# Substitutions in a nanobody directed at a gammaproteobacterial lysozyme

Target, lysozyme from Gammaproteobacteria: MQISEKGLKKLKIYEGCSLTAYLCPARVWTIGYGHTRGVKPGDAITDEQATQFLLEDLAPVYLTIESNVKVPLTQGQFDALCSFIFNCGAGAFVRSTLLKKLNACDYKGAANEFMRWNQAGGRILPGLDARRASERTMFLS

Starting nanobody, numbered sequentially along the chain: EVQLVESGGGLVQAGESLRLSCAASGSIGRIVDMGWYRQPPGKQREGVAAITDEGFAGYAESVKGRFAISKANAKNTVYLQMNSLRPEDTAVYYCKVKIGRKSYWGQGTQVTVSS

Folding the sequences together gives this model.
Amino acid sequence: MQISEKGLKKLKIYEGCSLTAYLCPARVWTIGYGHTRGVKPGDAITDEQATQFLLEDLAPVYLTIESNVKVPLTQGQFDALCSFIFNCGAGAFVRSTLLKKLNACDYKGAANEFMRWNQAGGRILPGLDARRASERTMFLS
Amino acid sequence: EVQLVESGGGLVQAGESLRLSCAASGSIGRIVDMGWYRQPPGKQREGVAAITDEGFAGYAESVKGRFAISKANAKNTVYLQMNSLRPEDTAVYYCKVKIGRKSYWGQGTQVTVSS
């Protein structure tokens, strides 16, 4: 499976885009929808190039889902997992209670686990809380 | 350039309500979310509430159930309804908008809750 067009549009909204290189809070040169590999100060890209980087950066996300999820997924469930893993990381997903519940065929319980991933630095970020709510809705659709 | 116009702050008694509003204008790209942060006296700025372009809301734990964020059908305007105000809600409240990967901030509006 791969992300749907609808899922890709939502991921683009959640991540936001920069067509010029900037230094992220972790002090890594970043461009597009969070792409870091090979990015140098002063780099600029088109919208099409930003989308291509996003699709390339989704390939490891697909691999993570295929390797670890042992139950059937709808397209909406797959898209929601793509957005979650892209944001939170493959390691966090593999260790998550979300994955444990999902592999036990507890789809509703897995959906609710999204809401636990709303913090950075030990503080709830309202923007993350809002994003998790959107992803949970996508998972249940 | 992006301009944020905040209104609705003021002085109220504990238990009362206030409604803040914020309108974004200018060279607006794609909005990721809009929301509110606050800075209590002598403390760090902290997140209060945010709403996505699609209307999904998120809140800090300390304000859940008391504050409600909403947006107008006209894009780029966000409201914060603050009910059951407490003295610890006293802060400068800042509107924030995320456009692309950049955040823009308002100048802040003072909210003071007396006991």

All structures and outcomes here are computed predictions, so real binding may differ.

## Round 1: R30G+I31F

Both substitutions lie in the binder's CDR1, where Arg30 rests against target Ile13 and Ile31 has no consistent partner. The modelled interface improves, and the variant becomes the baseline.

Gly30 gives up the contact, while Phe31 only grazes target Ile13. These contacts do not explain the gain, and neither substitution can be credited alone.

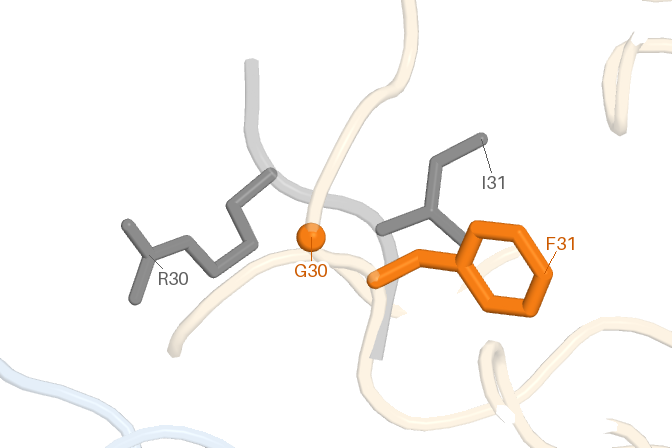
R30G+I31F, with the old binder laid onto the new pose, old side chains gray and new ones orange; target residues, blue in other close-ups, are too distant to appear. Each close-up shows one of several predicted models, with close polar atoms joined by dashes; the discussion ignores those that don't recur across predictions.

## Round 2: Y59T+R101S

In CDR2, Tyr59 makes a backbone hydrogen bond to target Asp129. In CDR3, Arg101 lies along target Gly16, Cys17 and Tyr22, hydrogen bonding to Tyr22 and the Glu15 backbone. Replacing both is predicted to destabilize the complex greatly, so the baseline stays.

The variant cannot be placed reliably on the target. Serine is probably too short to reach arginine's partners, although Y59T may also contribute.

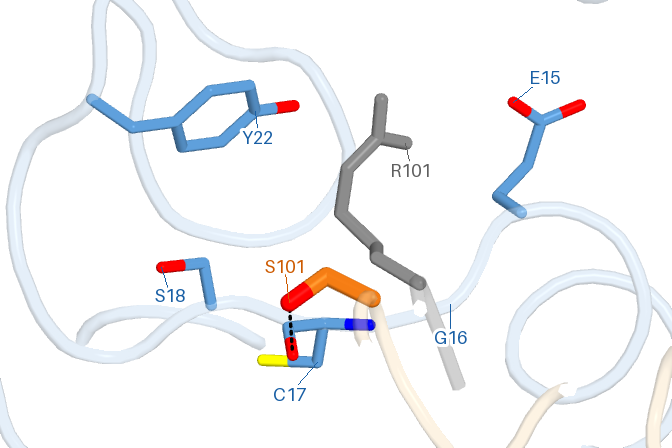
R101S beside target Glu15, Gly16, Cys17, Ser18 and Tyr22.

## Round 3: V32Y+E54D+G58A

Val32 in CDR1 contacts target Ile13 and Tyr14. In CDR2, Glu54 forms a salt bridge with target Lys10, and Gly58 skims target Pro126, Asp129 and Ala130. The variant comes out far behind in the prediction and is dropped.

Tyr32 now meets target Gly16, Asp54 keeps the salt bridge and hydrogen bonds to target Ser134, and Ala58 presses more closely on glycine's neighbors. The binder shifts, gaining hydrogen bonds to target Arg123 but losing the one from its Tyr59 and some packing by its Arg101. Added bulk at 32 or 58 may be what displaces it.

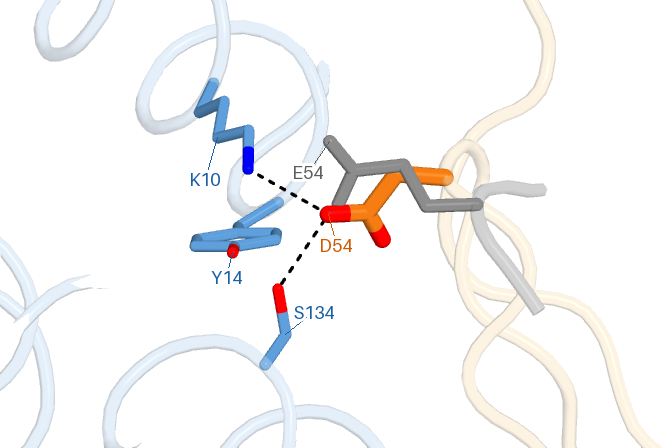
E54D with target Lys10, Tyr14 and Ser134.

## Round 4: R101K

Lysine replaces binder Arg101, which engages target Glu15, Gly16, Cys17 and Tyr22. The modelled interface is essentially unchanged in quality, and the baseline keeps arginine.

Lys101 preserves both hydrogen bonds and touches target Ser18 in place of Cys17, while binder Glu54 gains a hydrogen bond to target Tyr14. Either long, positively charged side chain appears to serve here.

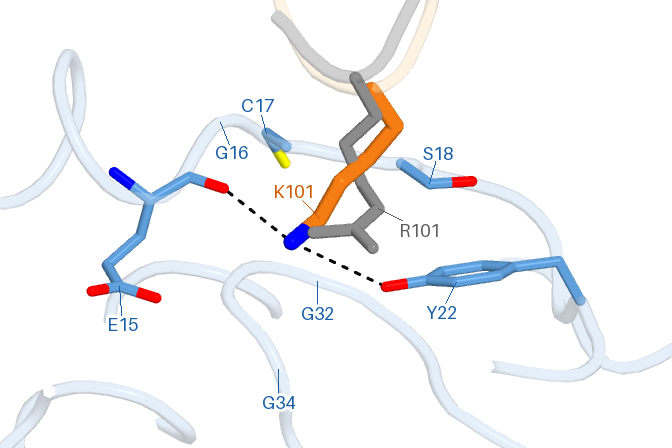
R101K among target residues including Glu15, Gly16, Ser18 and Tyr22.

## Round 5: F31I+E54D+R101K

Binder Phe31 brushes target Ile13, Glu54 pairs with target Lys10, and Arg101 hydrogen bonds to target Glu15 and Tyr22. Together the substitutions are expected to enhance affinity, and all three enter the baseline.

The restored Ile31 makes no lasting contact. Asp54 retains the salt bridge, settles against target Ile13 and Tyr14, and hydrogen bonds to Tyr14. Lys101 forms a salt bridge with target Glu15 and reaches Tyr33, but lacks the hydrogen bond to Tyr22. Binder Thr52 also meets target Tyr14, while Phe56 leaves target Ala133.

The shorter acid may let CDR2 sit closer to the target helix bearing Lys10. However, E54D is not isolated here, and it does not rescue the round 3 combination.

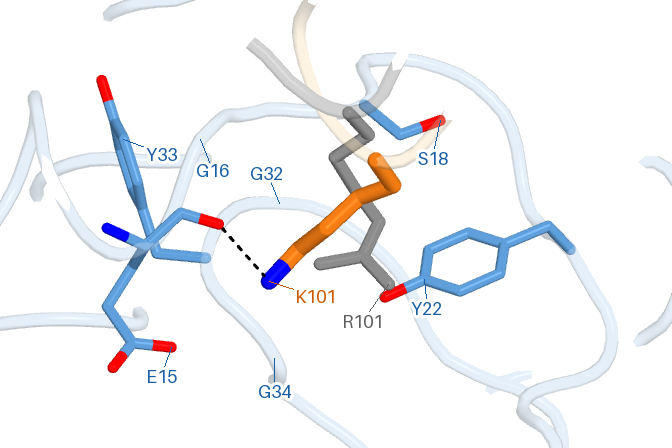
R101K with nearby target residues, including Glu15, Gly16, Tyr22 and Tyr33.

## Round 6: T52Q+G100R+K101R

Thr52 in CDR2 sits against target Tyr14 and Ala130. In CDR3, Gly100 lightly contacts target Glu15, Gly16 and Cys17, next to the salt bridge made by Lys101. The modelled interface deteriorates sharply, and the baseline is retained.

No dependable binding arrangement emerges. Since arginine is tolerated at 101 earlier, crowding by the larger side chain at 52 or 100 is the likelier cause.

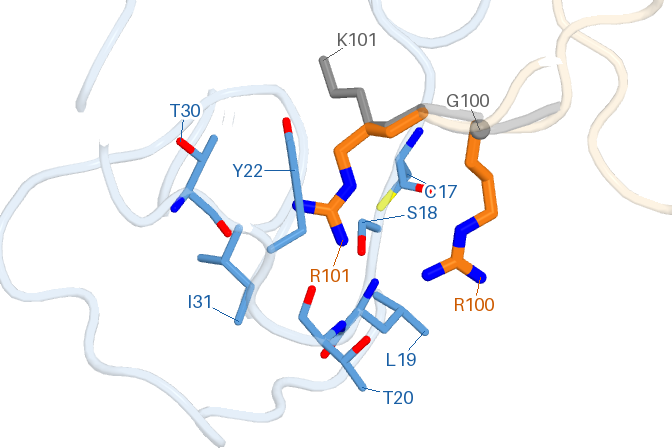
G100R+K101R laid onto the earlier design's pose, near target Cys17, Ser18, Leu19 and Tyr22.

## Round 7: G58V

Binder Gly58 lies just within reach of target Pro126, Asp129 and Ala130. Valine here is expected to reduce affinity severely and is not kept.

The prediction no longer settles on a clear complex. Glycine probably allows CDR2 to approach this target helix so closely that a branched side chain has no room.

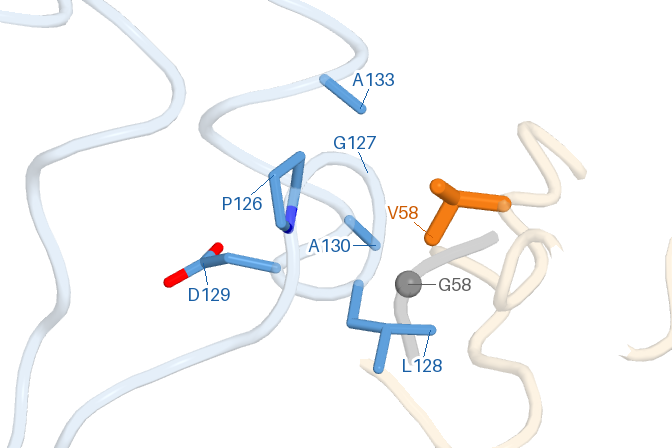
G58V facing target residues including Pro126, Asp129 and Ala130.

## Round 8: S103D

Ser103, in the binder's CDR3, has no persistent contact with the target. Aspartate is predicted to stabilize the complex and joins the baseline.

Asp103 has no persistent contact either, so direct interactions do not explain the result. An effect on loop shape or overall charge is possible.

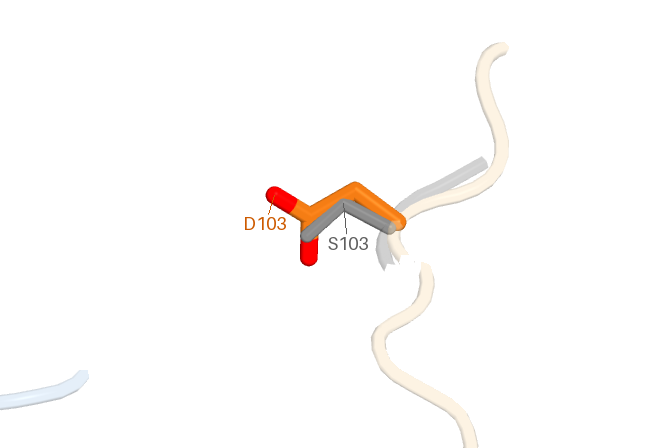
S103D, with no target residue near enough to be drawn.

## Round 9: I28T+V32Q+K101R

In CDR1, Ile28 has no regular partner and Val32 leans on target Tyr14. Binder Lys101 hydrogen bonds to the target's Glu15 backbone and contacts Gly16 and Tyr22. In the prediction this variant falls far behind, leaving the baseline in place.

The binder adopts a different pose, in which Thr28 and Gln32 make no stable contact and Arg101 merely grazes target Glu15 and Asn87. Losing valine's nonpolar contact is a plausible cause, consistent with round 3, though neither round isolates position 32.

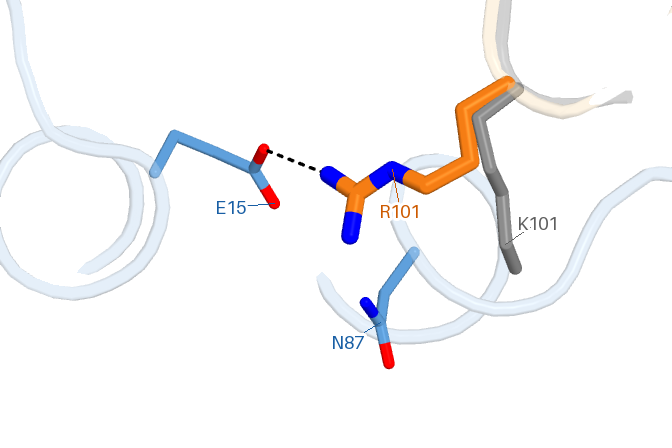
K101R near target Glu15 and Asn87, with the old binder laid onto the new pose.

## Round 10: G58F+Y59F

Binder Gly58 skims target Pro126, Asp129 and Ala130, and Tyr59 makes its backbone hydrogen bond to Asp129. Phenylalanine at both positions is predicted to destabilize the complex severely, and the pair is discarded.

The binder's placement becomes uncertain. Removing tyrosine's hydroxyl need not break a backbone bond, so round 7 makes bulk at 58 the stronger suspect.

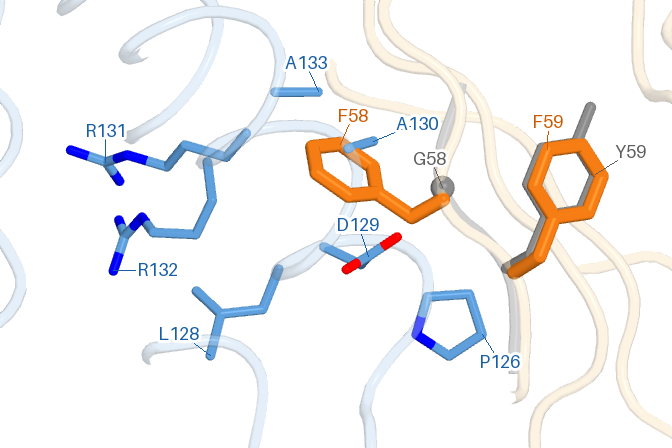
G58F+Y59F laid onto the earlier design's pose, beside target Pro126, Asp129 and Ala130.

## Round 11: G58H

Histidine replaces binder Gly58, which faces target Pro126, Asp129 and Ala130. The modelled interface deteriorates greatly, so glycine stays.

There is no reliable pose to inspect. Polar histidine fares like nonpolar valine, suggesting that size matters more than polarity here.

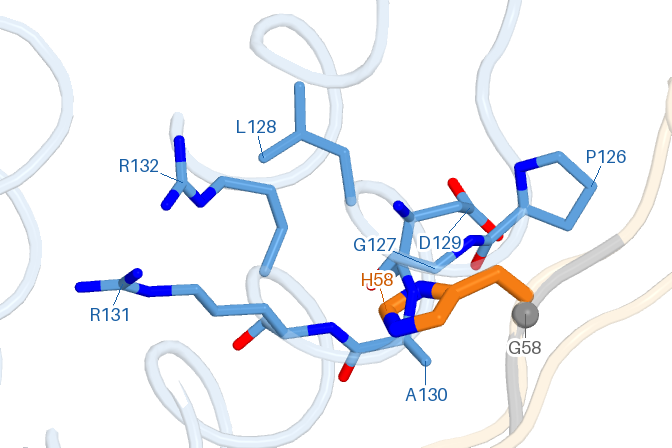
G58H laid onto the earlier design's pose, alongside target Pro126 through Arg132.

## Round 12: D54F+G100I

Binder Asp54 engages target Lys10, Ile13 and Tyr14, while Gly100 brushes target Glu15, Gly16 and Cys17. These hydrophobic substitutions are expected to reduce affinity greatly, and neither is adopted.

Phe54 lies against target Lys10 and Ile13 but cannot supply aspartate's salt bridge or hydrogen bond. Ile100 contacts target Gly16 and Cys17, while binder Lys101 loses Gly16. The new packing apparently fails to repay the lost interactions, although the two effects cannot be separated.

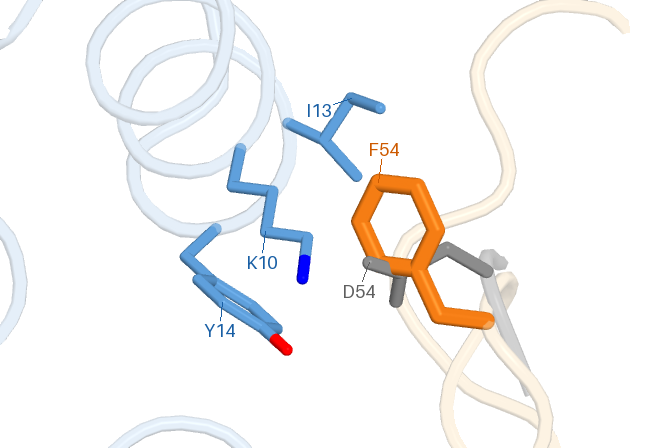
D54F with target Lys10, Ile13 and Tyr14.

## Round 13: F56N

Phe56 in CDR2 rests its ring on target Ser134 and Thr137. With asparagine, the design comes out far behind in the prediction, and the baseline stands.

Asn56 contacts target Ala133 and Ser134 and hydrogen bonds to Thr137. Meanwhile, binder Thr52 and Asp54 lose their packing against target Tyr14, and Asp54 also loses Ile13. The ring probably helps seat the whole loop, a role that a new hydrogen bond does not replace.

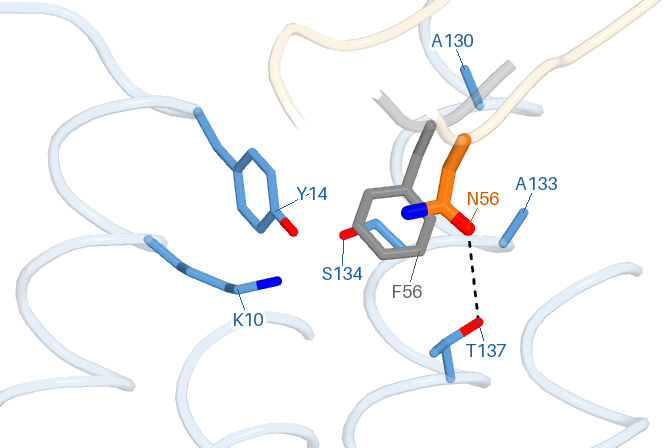
F56N among target residues including Tyr14, Ala133, Ser134 and Thr137.

## Round 14: A50L+G100S+K101I

Ala50 in CDR2 touches target Pro126. In CDR3, Gly100 skirts target Glu15 through Cys17, and Lys101 engages target Glu15, Gly16 and Tyr22. The combination is predicted to destabilize the complex strongly and is set aside.

No convincing pose is found. Isoleucine lacks lysine's charge and side-chain hydrogen bonding, and either Leu50 or Ser100 could crowd the target, so the cause remains unresolved.

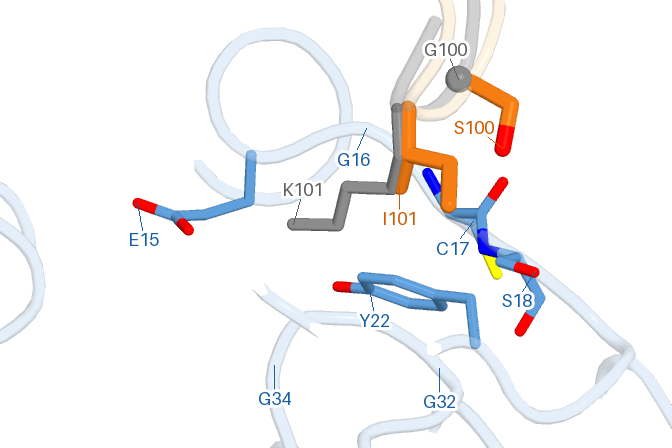
G100S+K101I laid onto the earlier design's pose, near target Glu15, Gly16, Cys17 and Tyr22.

## Round 15: G100L+K101Q

Binder Gly100 lightly meets target Glu15 through Cys17, while Lys101 bonds to the Glu15 backbone and lies against Gly16 and Tyr22. The modelled interface deteriorates steeply, and the baseline is kept.

Leu100 only brushes target Gly16, and Gln101 makes faint contacts with Gly16, Cys17 and Ser18 without the hydrogen bond. Binder Phe56 gains target Ala133, but Asp54 loses its packing against target Tyr14. Bulk at 100, lost charge at 101, or both may loosen CDR3.

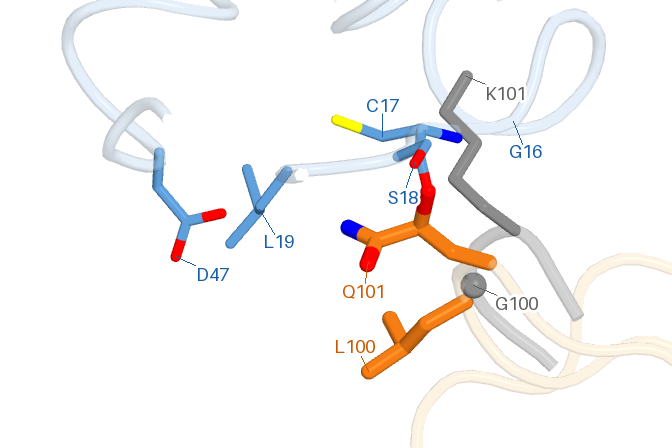
G100L+K101Q near target Gly16 through Leu19 and Asp47, with the old binder laid onto the new pose.

## R30G+E54D+R101K+S103D

The best design is the baseline from round 8. It comes out far ahead of the starting nanobody in the prediction, and its interface is modelled with confidence.

Final sequence: EVQLVESGGGLVQAGESLRLSCAASGSIGGIVDMGWYRQPPGKQREGVAAITDDGFAGYAESVKGRFAISKANAKNTVYLQMNSLRPEDTAVYYCKVKIGKKDYWGQGTQVTVSS

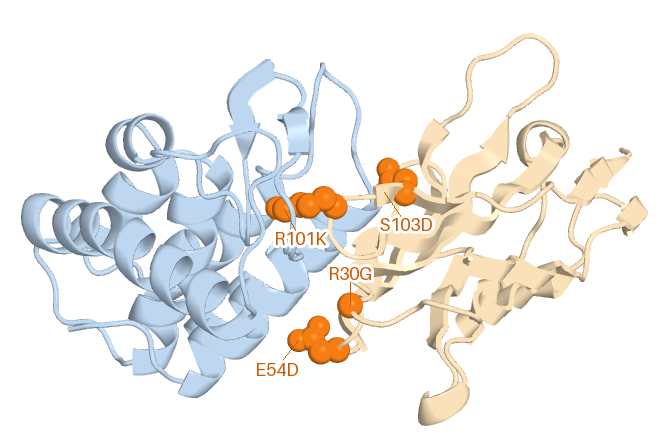
The final complex, with the target pale blue, the binder pale orange and side chains that differ from the start as orange spheres.

## What the predictions favor against this lysozyme

The binder's CDR2 carries much of the modelled interface. The predictions favor an acid at 54, aspartate in the best design, to pair with target Lys10 and hydrogen bond to Tyr14. At 56 they prefer phenylalanine to asparagine against target Ser134 and Thr137. Compact Ala50 meets target Pro126, Thr52 meets target Tyr14 and Ala130, and Tyr59 supplies a backbone hydrogen bond to target Asp129.

Elsewhere, they favor lysine or arginine at binder position 101 to reach target Glu15 and Tyr22. Val32 adds nonpolar contact with target Tyr14, and framework Gln44 hydrogen bonds to target Arg123. Aspartate is preferred to serine at 103 despite having no direct partner.

The clearest changes to avoid are bulky residues at 58 and asparagine at 56, both tested alone. Enlarging Gly100, replacing Val32 and removing the charge at 54 or 101 also look unfavorable, although that evidence comes only from combined substitutions.